The target is a DUF6883 domain-containing protein from an unclassified Methylobacterium, possibly just one domain of it.

Target sequence: MRIQGEKIVGYLLNPMHPKGGSKAKFLLRFGFTAGQPNILADALVDHYVSAPDVQMIFDAVGSRRIVCEGPIKGVDGREPWIRSVWLIEEDLYGRLLTVIPLPARRNASS

Starting nanobody, numbered sequentially along the chain: QVQLVESGGGSVQPGESLRLSCQASGRITRRIFMAWYRQAPGKQRELVARINSHDITLYGDSAWGRFTISRDNTRNTVYLQMTSLNVEDTAVYYCNGVRVSSGLYDDDEDYWGRGTQVTVSS

A model of the two together, with the target as the first chain:
Amino acid sequence: MRIQGEKIVGYLLNPMHPKGGSKAKFLLRFGFTAGQPNILADALVDHYVSAPDVQMIFDAVGSRRIVCEGPIKGVDGREPWIRSVWLIEEDLYGRLLTVIPLPARRNASS
Amino acid sequence: QVQLVESGGGSVQPGESLRLSCQASGRITRRIFMAWYRQAPGKQRELVARINSHDITLYGDSAWGRFTISRDNTRNTVYLQMTSLNVEDTAVYYCNGVRVSSGLYDDDEDYWGRGTQVTVSS
Repeated sequence: MRIQGEKIVGYLLNPMHPKGGSKAKFLLRFGFTAGQPNILADALVDHYVSAPDVQMIFDAVGSRRIVCEGPIKGVDGREPWIRSVWLIEEDLYGRLLTVIPLPARRNASS
Repeated sequence: QVQLVESGGGSVQPGESLRLSCQASGRITRRIFMAWYRQAPGKQRELVARINSHDITLYGDSAWGRFTISRDNTRNTVYLQMTSLNVEDTAVYYCNGVRVSSGLYDDDEDYWGRGTQVTVSS
């Protein structure tokens, strides 16, 4: 997978980011820290490979994206749900584009 | 440590079909992308097919339309169904597994099988 350190430290875990601050506050709450960016990066890979809801879409320039909705395991063991968006490159590796917090999952069957 | 074991190779006539299997043994994570490569005598090794954890596939030009990669996730087994074989498909076929990392501090880990011979001749 291709997760840029700047996306972790400067965006996803930066509560002062103009566009990503609320995402950072969400992720920091579950124990992720900018001092150990690899922990969030590994959790995102695990979320990607195990997500129960996966959709492939084409963007405006014909690039292939995959949207994964599923739990991410926090440092404290909680598993909040996120949507992650990945650009699928020609070798099938995914480049992380963004992470969006999802509301708490309600299970109508239980 | 991951070991990859190919099976299903052999000799066939042009136009026939063959199914290769690759079973992973040892500890395997859900981060493994699986692939088939082949190498004919005097040629460079080339990608035949790759499959990721979400069953998204990639085919090399020589395989497109004739070969199908598939995966049994419960058995950590990957298959290559080859149809309409011709003499140019004669090669050693290798199973490849890649344990992908996030790309920050760690590199990917590659695992290779010993290969299985496919021979297409009349």

All structures and binding effects here are computed rather than measured, and may be mistaken.

Round 1 tries p.Thr57Val in the binder's CDR2, where threonine only grazes the target's Leu92. The modelled interaction stays about the same. Valine brushes Leu92 and Arg64, and trading a hydroxyl for a methyl probably matters little this far out on the rim. The starting design remains the running best.

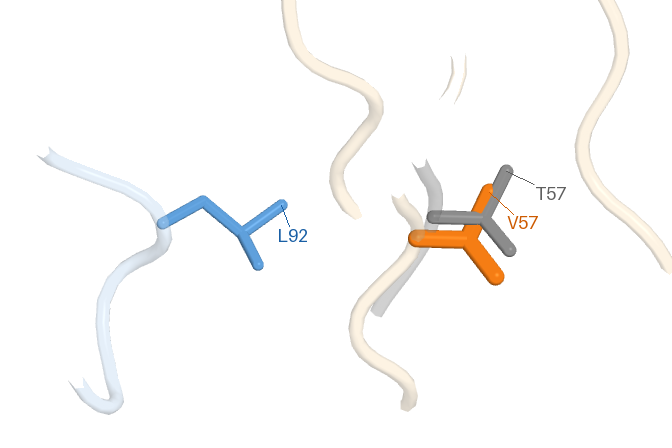
The p.Thr57Val swap near the target's Leu92, with the old side chain in gray, the new one in orange and target residues in blue. The close-ups each come from a single predicted structure, whose polar contacts are dashed; the text goes by what most predictions agree on, which may be fewer bonds.

Round 2 makes p.Ser53Gly, also in CDR2, where serine rests against the target's Val49. The calculation favors it, and it joins the running best. Glycine makes no lasting contact, but CDR1 rearranges. The binder's Arg30 gains hydrogen bonds to the backbone of the target's Val49 and Ala51, while its Arg31 leaves Asp42 and Val45 for Val49. Removing the side chain may let both loops settle more comfortably.

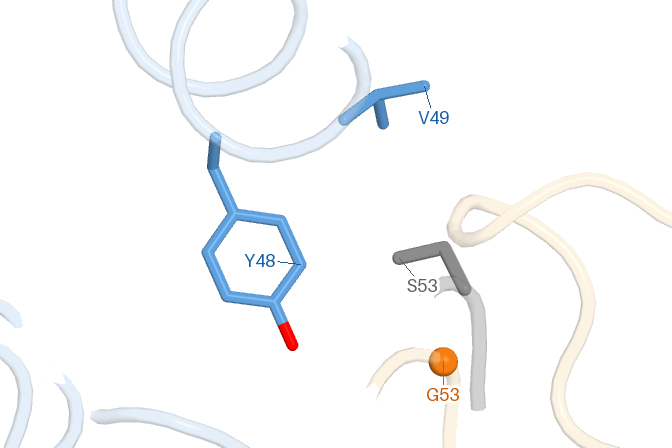
The p.Ser53Gly swap beside the target's Tyr48 and Val49.

Round 3 turns to CDR3 with p.Gly103Met, at a glycine that lightly meets the target's Met1. The modelled interaction gets much weaker. Methionine lies against the target's Asn38 and Ala41, displacing the binder's Leu104 from both, and the binder's Ser101 loses its backbone hydrogen bond with Met1. The added bulk seems to compete for a spot already filled.

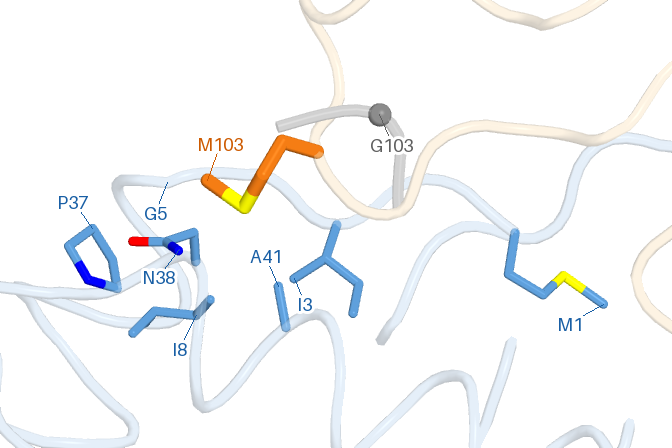
The p.Gly103Met swap with the target's Met1, Ile3, Asn38 and Ala41.

In round 4, p.Ile56Val shortens a CDR2 residue nestled among the target's Met56, Ile66, Ile88 and Leu92. The calculation has no real preference, so isoleucine stays. Valine keeps Met56 and Leu92 and touches Arg64, but loses both isoleucines. A slightly smaller branched hydrocarbon apparently serves this greasy patch about as well.

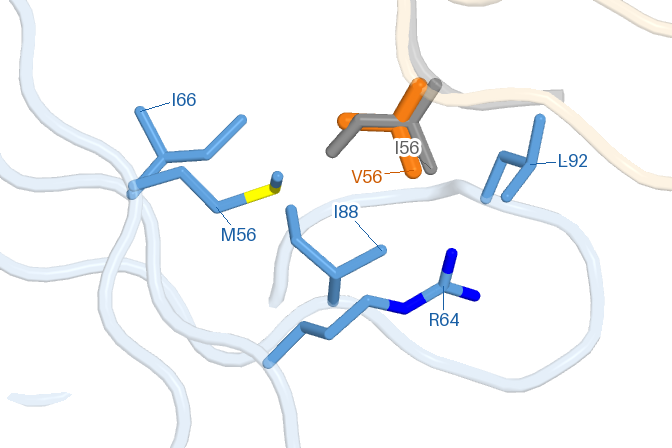
The p.Ile56Val swap among the target's Met56, Arg64, Ile66, Ile88 and Leu92.

Round 5 brings p.Arg30Pro to CDR1, where arginine leans on the target's Val49 and hydrogen-bonds to the backbone of Val49 and Ala51. This is predicted to destabilize the complex. Proline still touches Val49, but both bonds go, as does one from the binder's Asn52 to the target's Leu92. Proline has no hydrogen-bond donor to offer, which probably explains part of the cost.

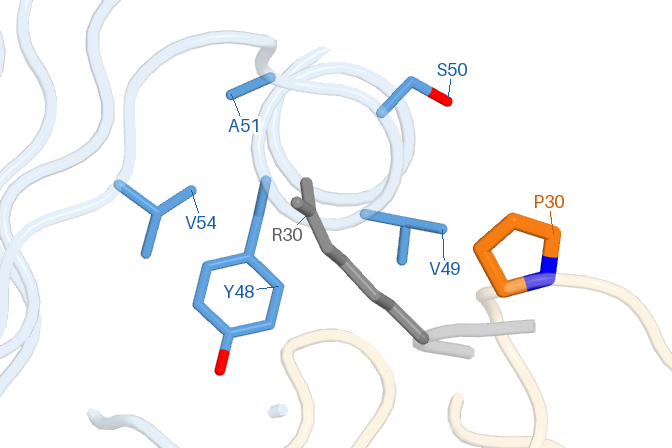
The p.Arg30Pro swap near the target's Val49, Ser50 and Ala51.

Round 6 tests p.Ser102Thr in CDR3. This serine sits against the target's Ala41 and shares a backbone hydrogen bond with Ile3. The swap is expected to hurt. Threonine keeps both contacts and adds the target's Asp42 and Val45, so contacts alone do not explain the result. Its branch near the backbone may crowd the helix or strain the loop.

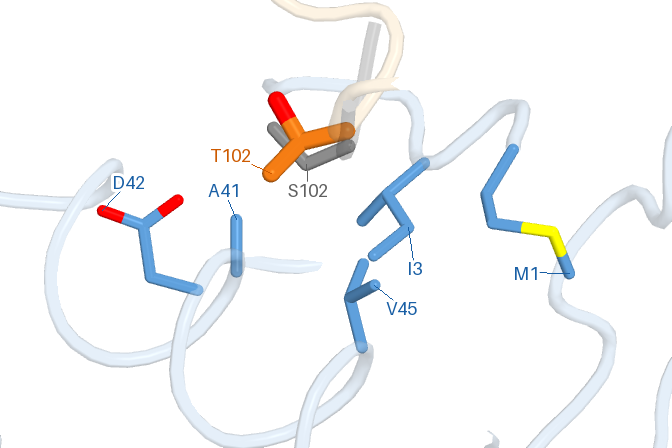
The p.Ser102Thr swap with the target's Ile3, Ala41, Asp42 and Val45.

Round 7 replaces the same serine, lodged by the target's Ile3 and Ala41, through p.Ser102Ile. The calculation strongly disfavors it. No reliable binding arrangement emerges, leaving no contacts to inspect. Isoleucine branches like threonine but is larger and has no hydroxyl, so the pair suggests a tight spot that suits a small, unbranched residue.

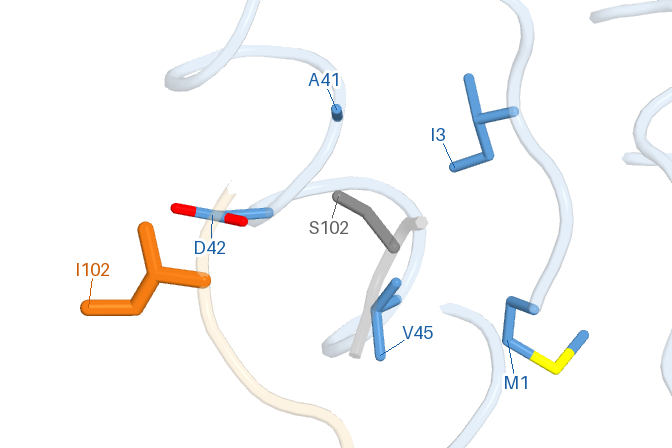
The p.Ser102Ile swap laid onto the earlier pose, near the target's Ile3, Ala41, Asp42 and Val45.

Round 8 introduces p.Asn52Arg in CDR2, where asparagine touches the target's Leu92 and hydrogen-bonds to its backbone. The swap is predicted to destabilize the complex severely. The binder can no longer be placed with any certainty. A long, charged side chain plausibly fits badly into a largely hydrophobic part of the target.

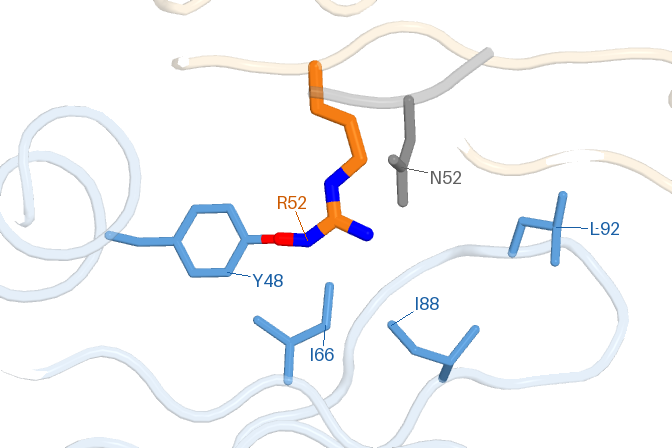
The p.Asn52Arg swap with the target's Tyr48, Ile66, Ile88 and Leu92.

Round 9 tries p.Ile56Asn, at the binder's isoleucine that contacts the target's Met56, Ile66, Ile88 and Leu92. It is expected to hurt badly. The docking is too uncertain to read. Since the similarly sized valine is tolerated, polarity is the likely problem: an amide gives up water to enter this patch and finds few bonding partners there.

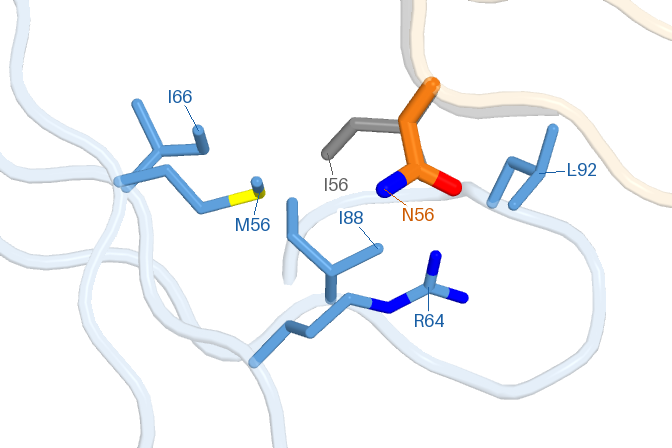
The p.Ile56Asn swap laid onto the earlier pose, among the target's Met56, Ile66, Ile88 and Leu92.

In round 10, p.Phe33Asn replaces a CDR1 ring that lies against the target's Tyr93. The modelled interaction weakens sharply. Asparagine only skims the target's Leu92 and Tyr93, while the binder's Asn52 loses Leu92 and its Val100 loses Tyr93. The ring appears to support a hydrophobic cluster that a small polar group cannot hold together.

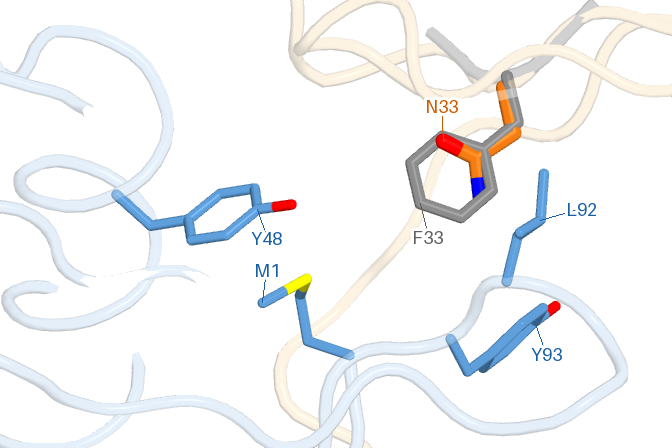
The p.Phe33Asn swap with the target's Met1, Tyr48, Leu92 and Tyr93.

Round 11 makes p.Thr57Pro, at the CDR2 threonine that makes glancing contact with the target's Arg64 and Leu92. The calculation disfavors it. Proline has no steady partner, and although new contacts form elsewhere, the binder's Arg30 and Asn52 lose their hydrogen bonds to the target's Ala51 and Leu92, respectively. Valine is tolerated here, so proline's constraint on the backbone is the likely cause.

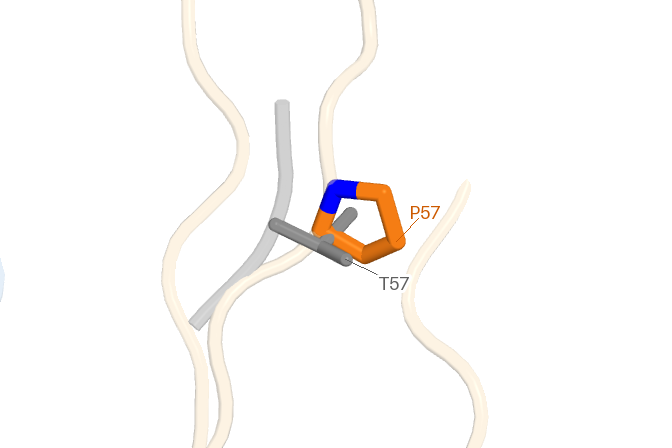
The p.Thr57Pro swap with the old binder laid onto the new pose, and no target residue close enough to draw.

Round 12 tests p.Asn52Phe, at the CDR2 asparagine bonded to the backbone of the target's Leu92. The modelled interaction gets weaker. The pose shifts, with phenylalanine meeting the target's Ile66, Ile88, Leu92 and Tyr93 and its backbone bonding to Tyr48. The binder's Arg31 regains its salt bridge with Asp42, but its Phe33 loses Tyr93. The rigid ring may suit the chemistry yet be too bulky for its neighbors.

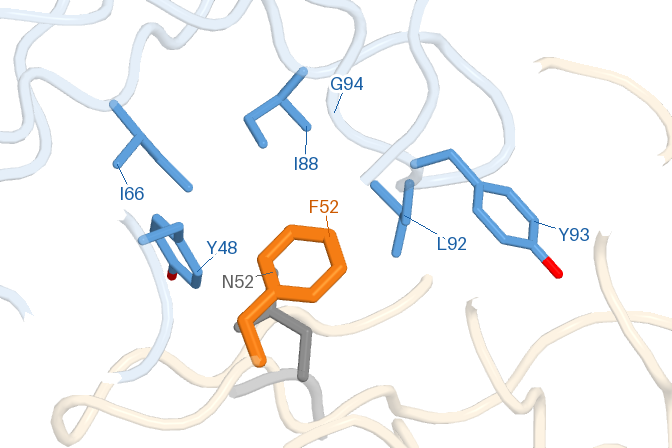
The p.Asn52Phe swap with the target's Tyr48, Ile66, Ile88, Leu92 and Tyr93.

Round 13 puts p.Asn52Leu at that same asparagine beside the target's Leu92. This is predicted to stabilize the complex, and it is carried into the running best. The pose shifts here too. Leucine contacts the target's Met1 and Tyr93, and its backbone bonds to Tyr48. The binder's Arg31 returns to Asp42 and Val45, while its Arg30 loses the bond to Ala51.

Phenylalanine brings much the same changes in CDR1, so those alone cannot explain the gain. More likely, leucine supplies a hydrophobic surface without arginine's charge and is compact enough to leave the binder's Phe33 on Tyr93.

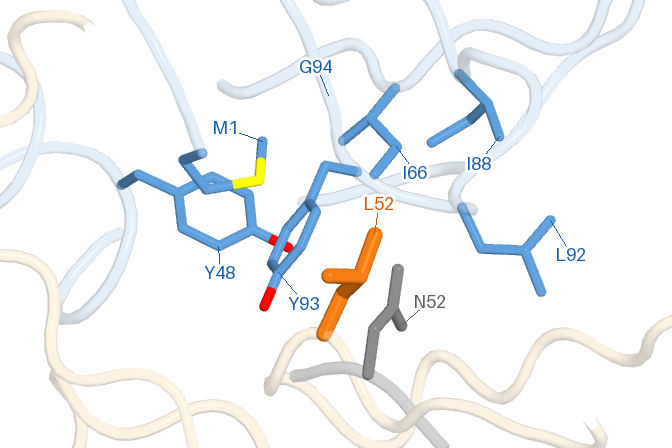
The p.Asn52Leu swap with the target's Met1, Tyr48, Leu92 and Tyr93.

Round 14 tries p.His54Leu in CDR2. Histidine hydrogen-bonds to the backbone of the target's Tyr48 and fits against Tyr48, Val49 and Val54. The swap is expected to do considerable harm. Leucine holds no steady contact, and in CDR3 the binder's Tyr105 loses Ile3 and its Asp108 loses a salt bridge with Arg2. Histidine's flat ring and hydrogen bond probably anchor the loop in a way leucine cannot.

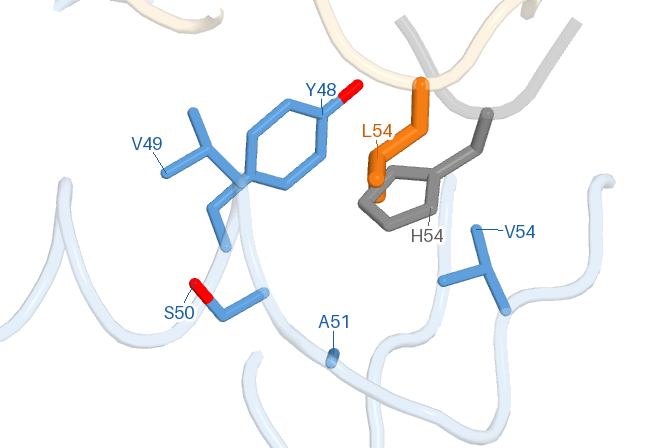
The p.His54Leu swap near the target's Tyr48, Val49 and Val54.

Round 15 makes p.Tyr105Gly in CDR3. In the shifted pose, this tyrosine lies along the target's Arg2, Ile3 and Gln4, shares a backbone hydrogen bond with Ile3 and also bonds to Glu89. The modelled interaction gets stronger, and the running best takes the swap. Glycine has no lasting contact, and the binder's Asp108 loses its salt bridge with Arg2, so these changes do not explain the gain. Perhaps a more flexible loop seats its other residues better.

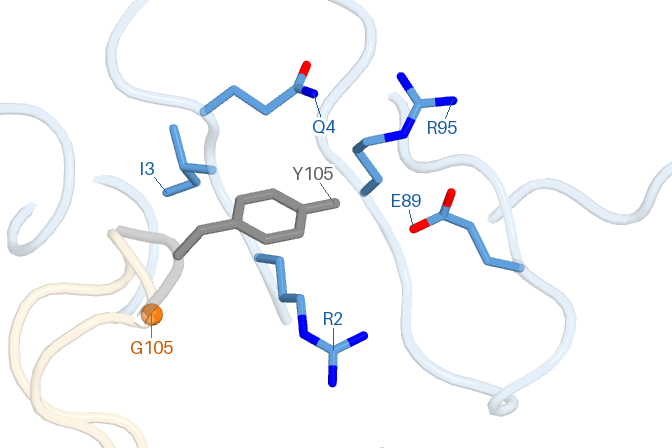
The p.Tyr105Gly swap with the target's Arg2, Ile3, Gln4 and Glu89.

In round 16, p.Ile56Tyr enlarges the CDR2 isoleucine, which now rests on the target's Ile66. The calculation disfavors the swap. Tyrosine reaches the target's Val54, Gln55 and Met56 and bonds to the Val54 backbone, but it leaves Ile66, and the binder's His54 loses Ala51. Together with valine and asparagine, this suggests a site suited to a compact, nonpolar side chain.

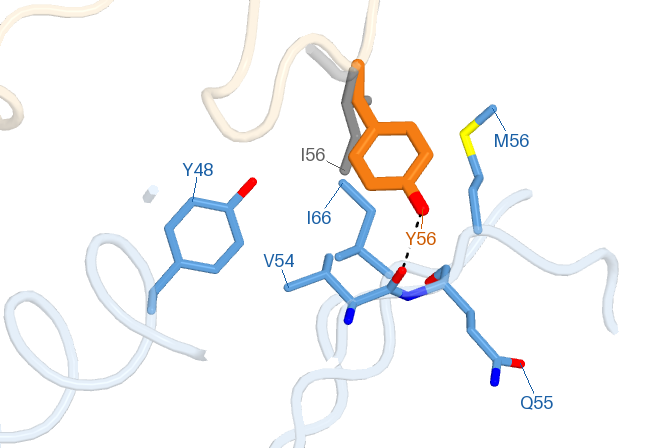
The p.Ile56Tyr swap with the target's Val54, Gln55, Met56 and Ile66.

Round 17 tests p.Leu58Phe in CDR2, where leucine now sits against the target's Met56, Ile88 and Leu92. The swap is predicted to destabilize the complex. Phenylalanine keeps all three and adds Arg64 and Ile66, so the contacts offer no clear explanation. The ring may simply crowd a patch that leucine already fills well.

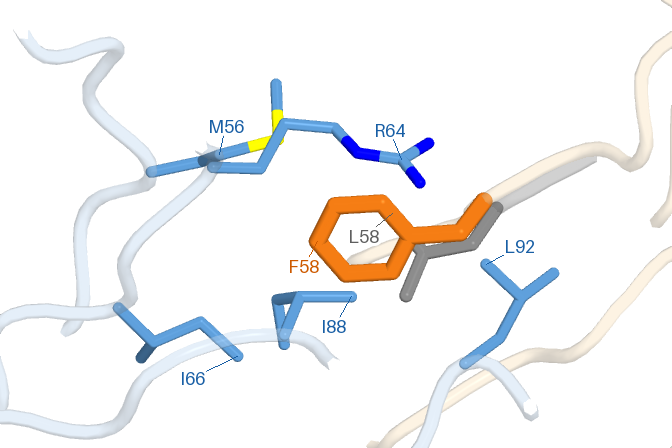
The p.Leu58Phe swap among the target's Met56, Arg64, Ile66, Ile88 and Leu92.

The best design overall carries p.Asn52Leu/p.Ser53Gly/p.Tyr105Gly. Its modelled interaction is much stronger than that of the starting nanobody, and its interface is predicted with confidence.

Final sequence: QVQLVESGGGSVQPGESLRLSCQASGRITRRIFMAWYRQAPGKQRELVARILGHDITLYGDSAWGRFTISRDNTRNTVYLQMTSLNVEDTAVYYCNGVRVSSGLGDDDEDYWGRGTQVTVSS

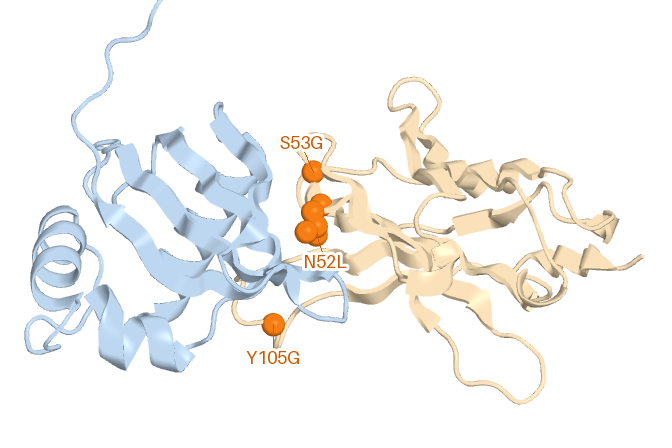
The whole final complex, with the target in pale blue, the binder in pale orange and the side chains that differ from the start as orange spheres.

The predictions favor a binder that covers this target's hydrophobic face with closely fitting side chains. The binder's Phe33 and Leu52 meet the target's Met1 and Tyr93, where an aromatic ring suits position 33 and a medium-sized aliphatic residue suits 52. Isoleucine or valine at binder position 56 and leucine at 58 suit the patch formed by the target's Met56, Ile66, Ile88 and Leu92.

Polar contacts frame that core. The calculation prefers histidine at binder position 54, bonded to the target's Tyr48 backbone, and arginine over proline at 30, beside Val49. The binder's Arg31 pairs with Asp42 and Asp46, and its Arg50 bonds to Asp91 and Tyr93, though neither arginine is tested by a swap. Small residues are favored in the binder's loops: glycine at 53, 103 and 105, and serine at 102. In the final model, the backbones of Ser102 and Gly103 bond to the target's Asp42 and Ile3, respectively.

The predictions argue against arginine at binder position 52, asparagine at 33 or 56, larger rings at 52, 56 or 58, proline at 30 or 57, and extra bulk at 102 or 103. On this surface they appear to reward fit more than added contact.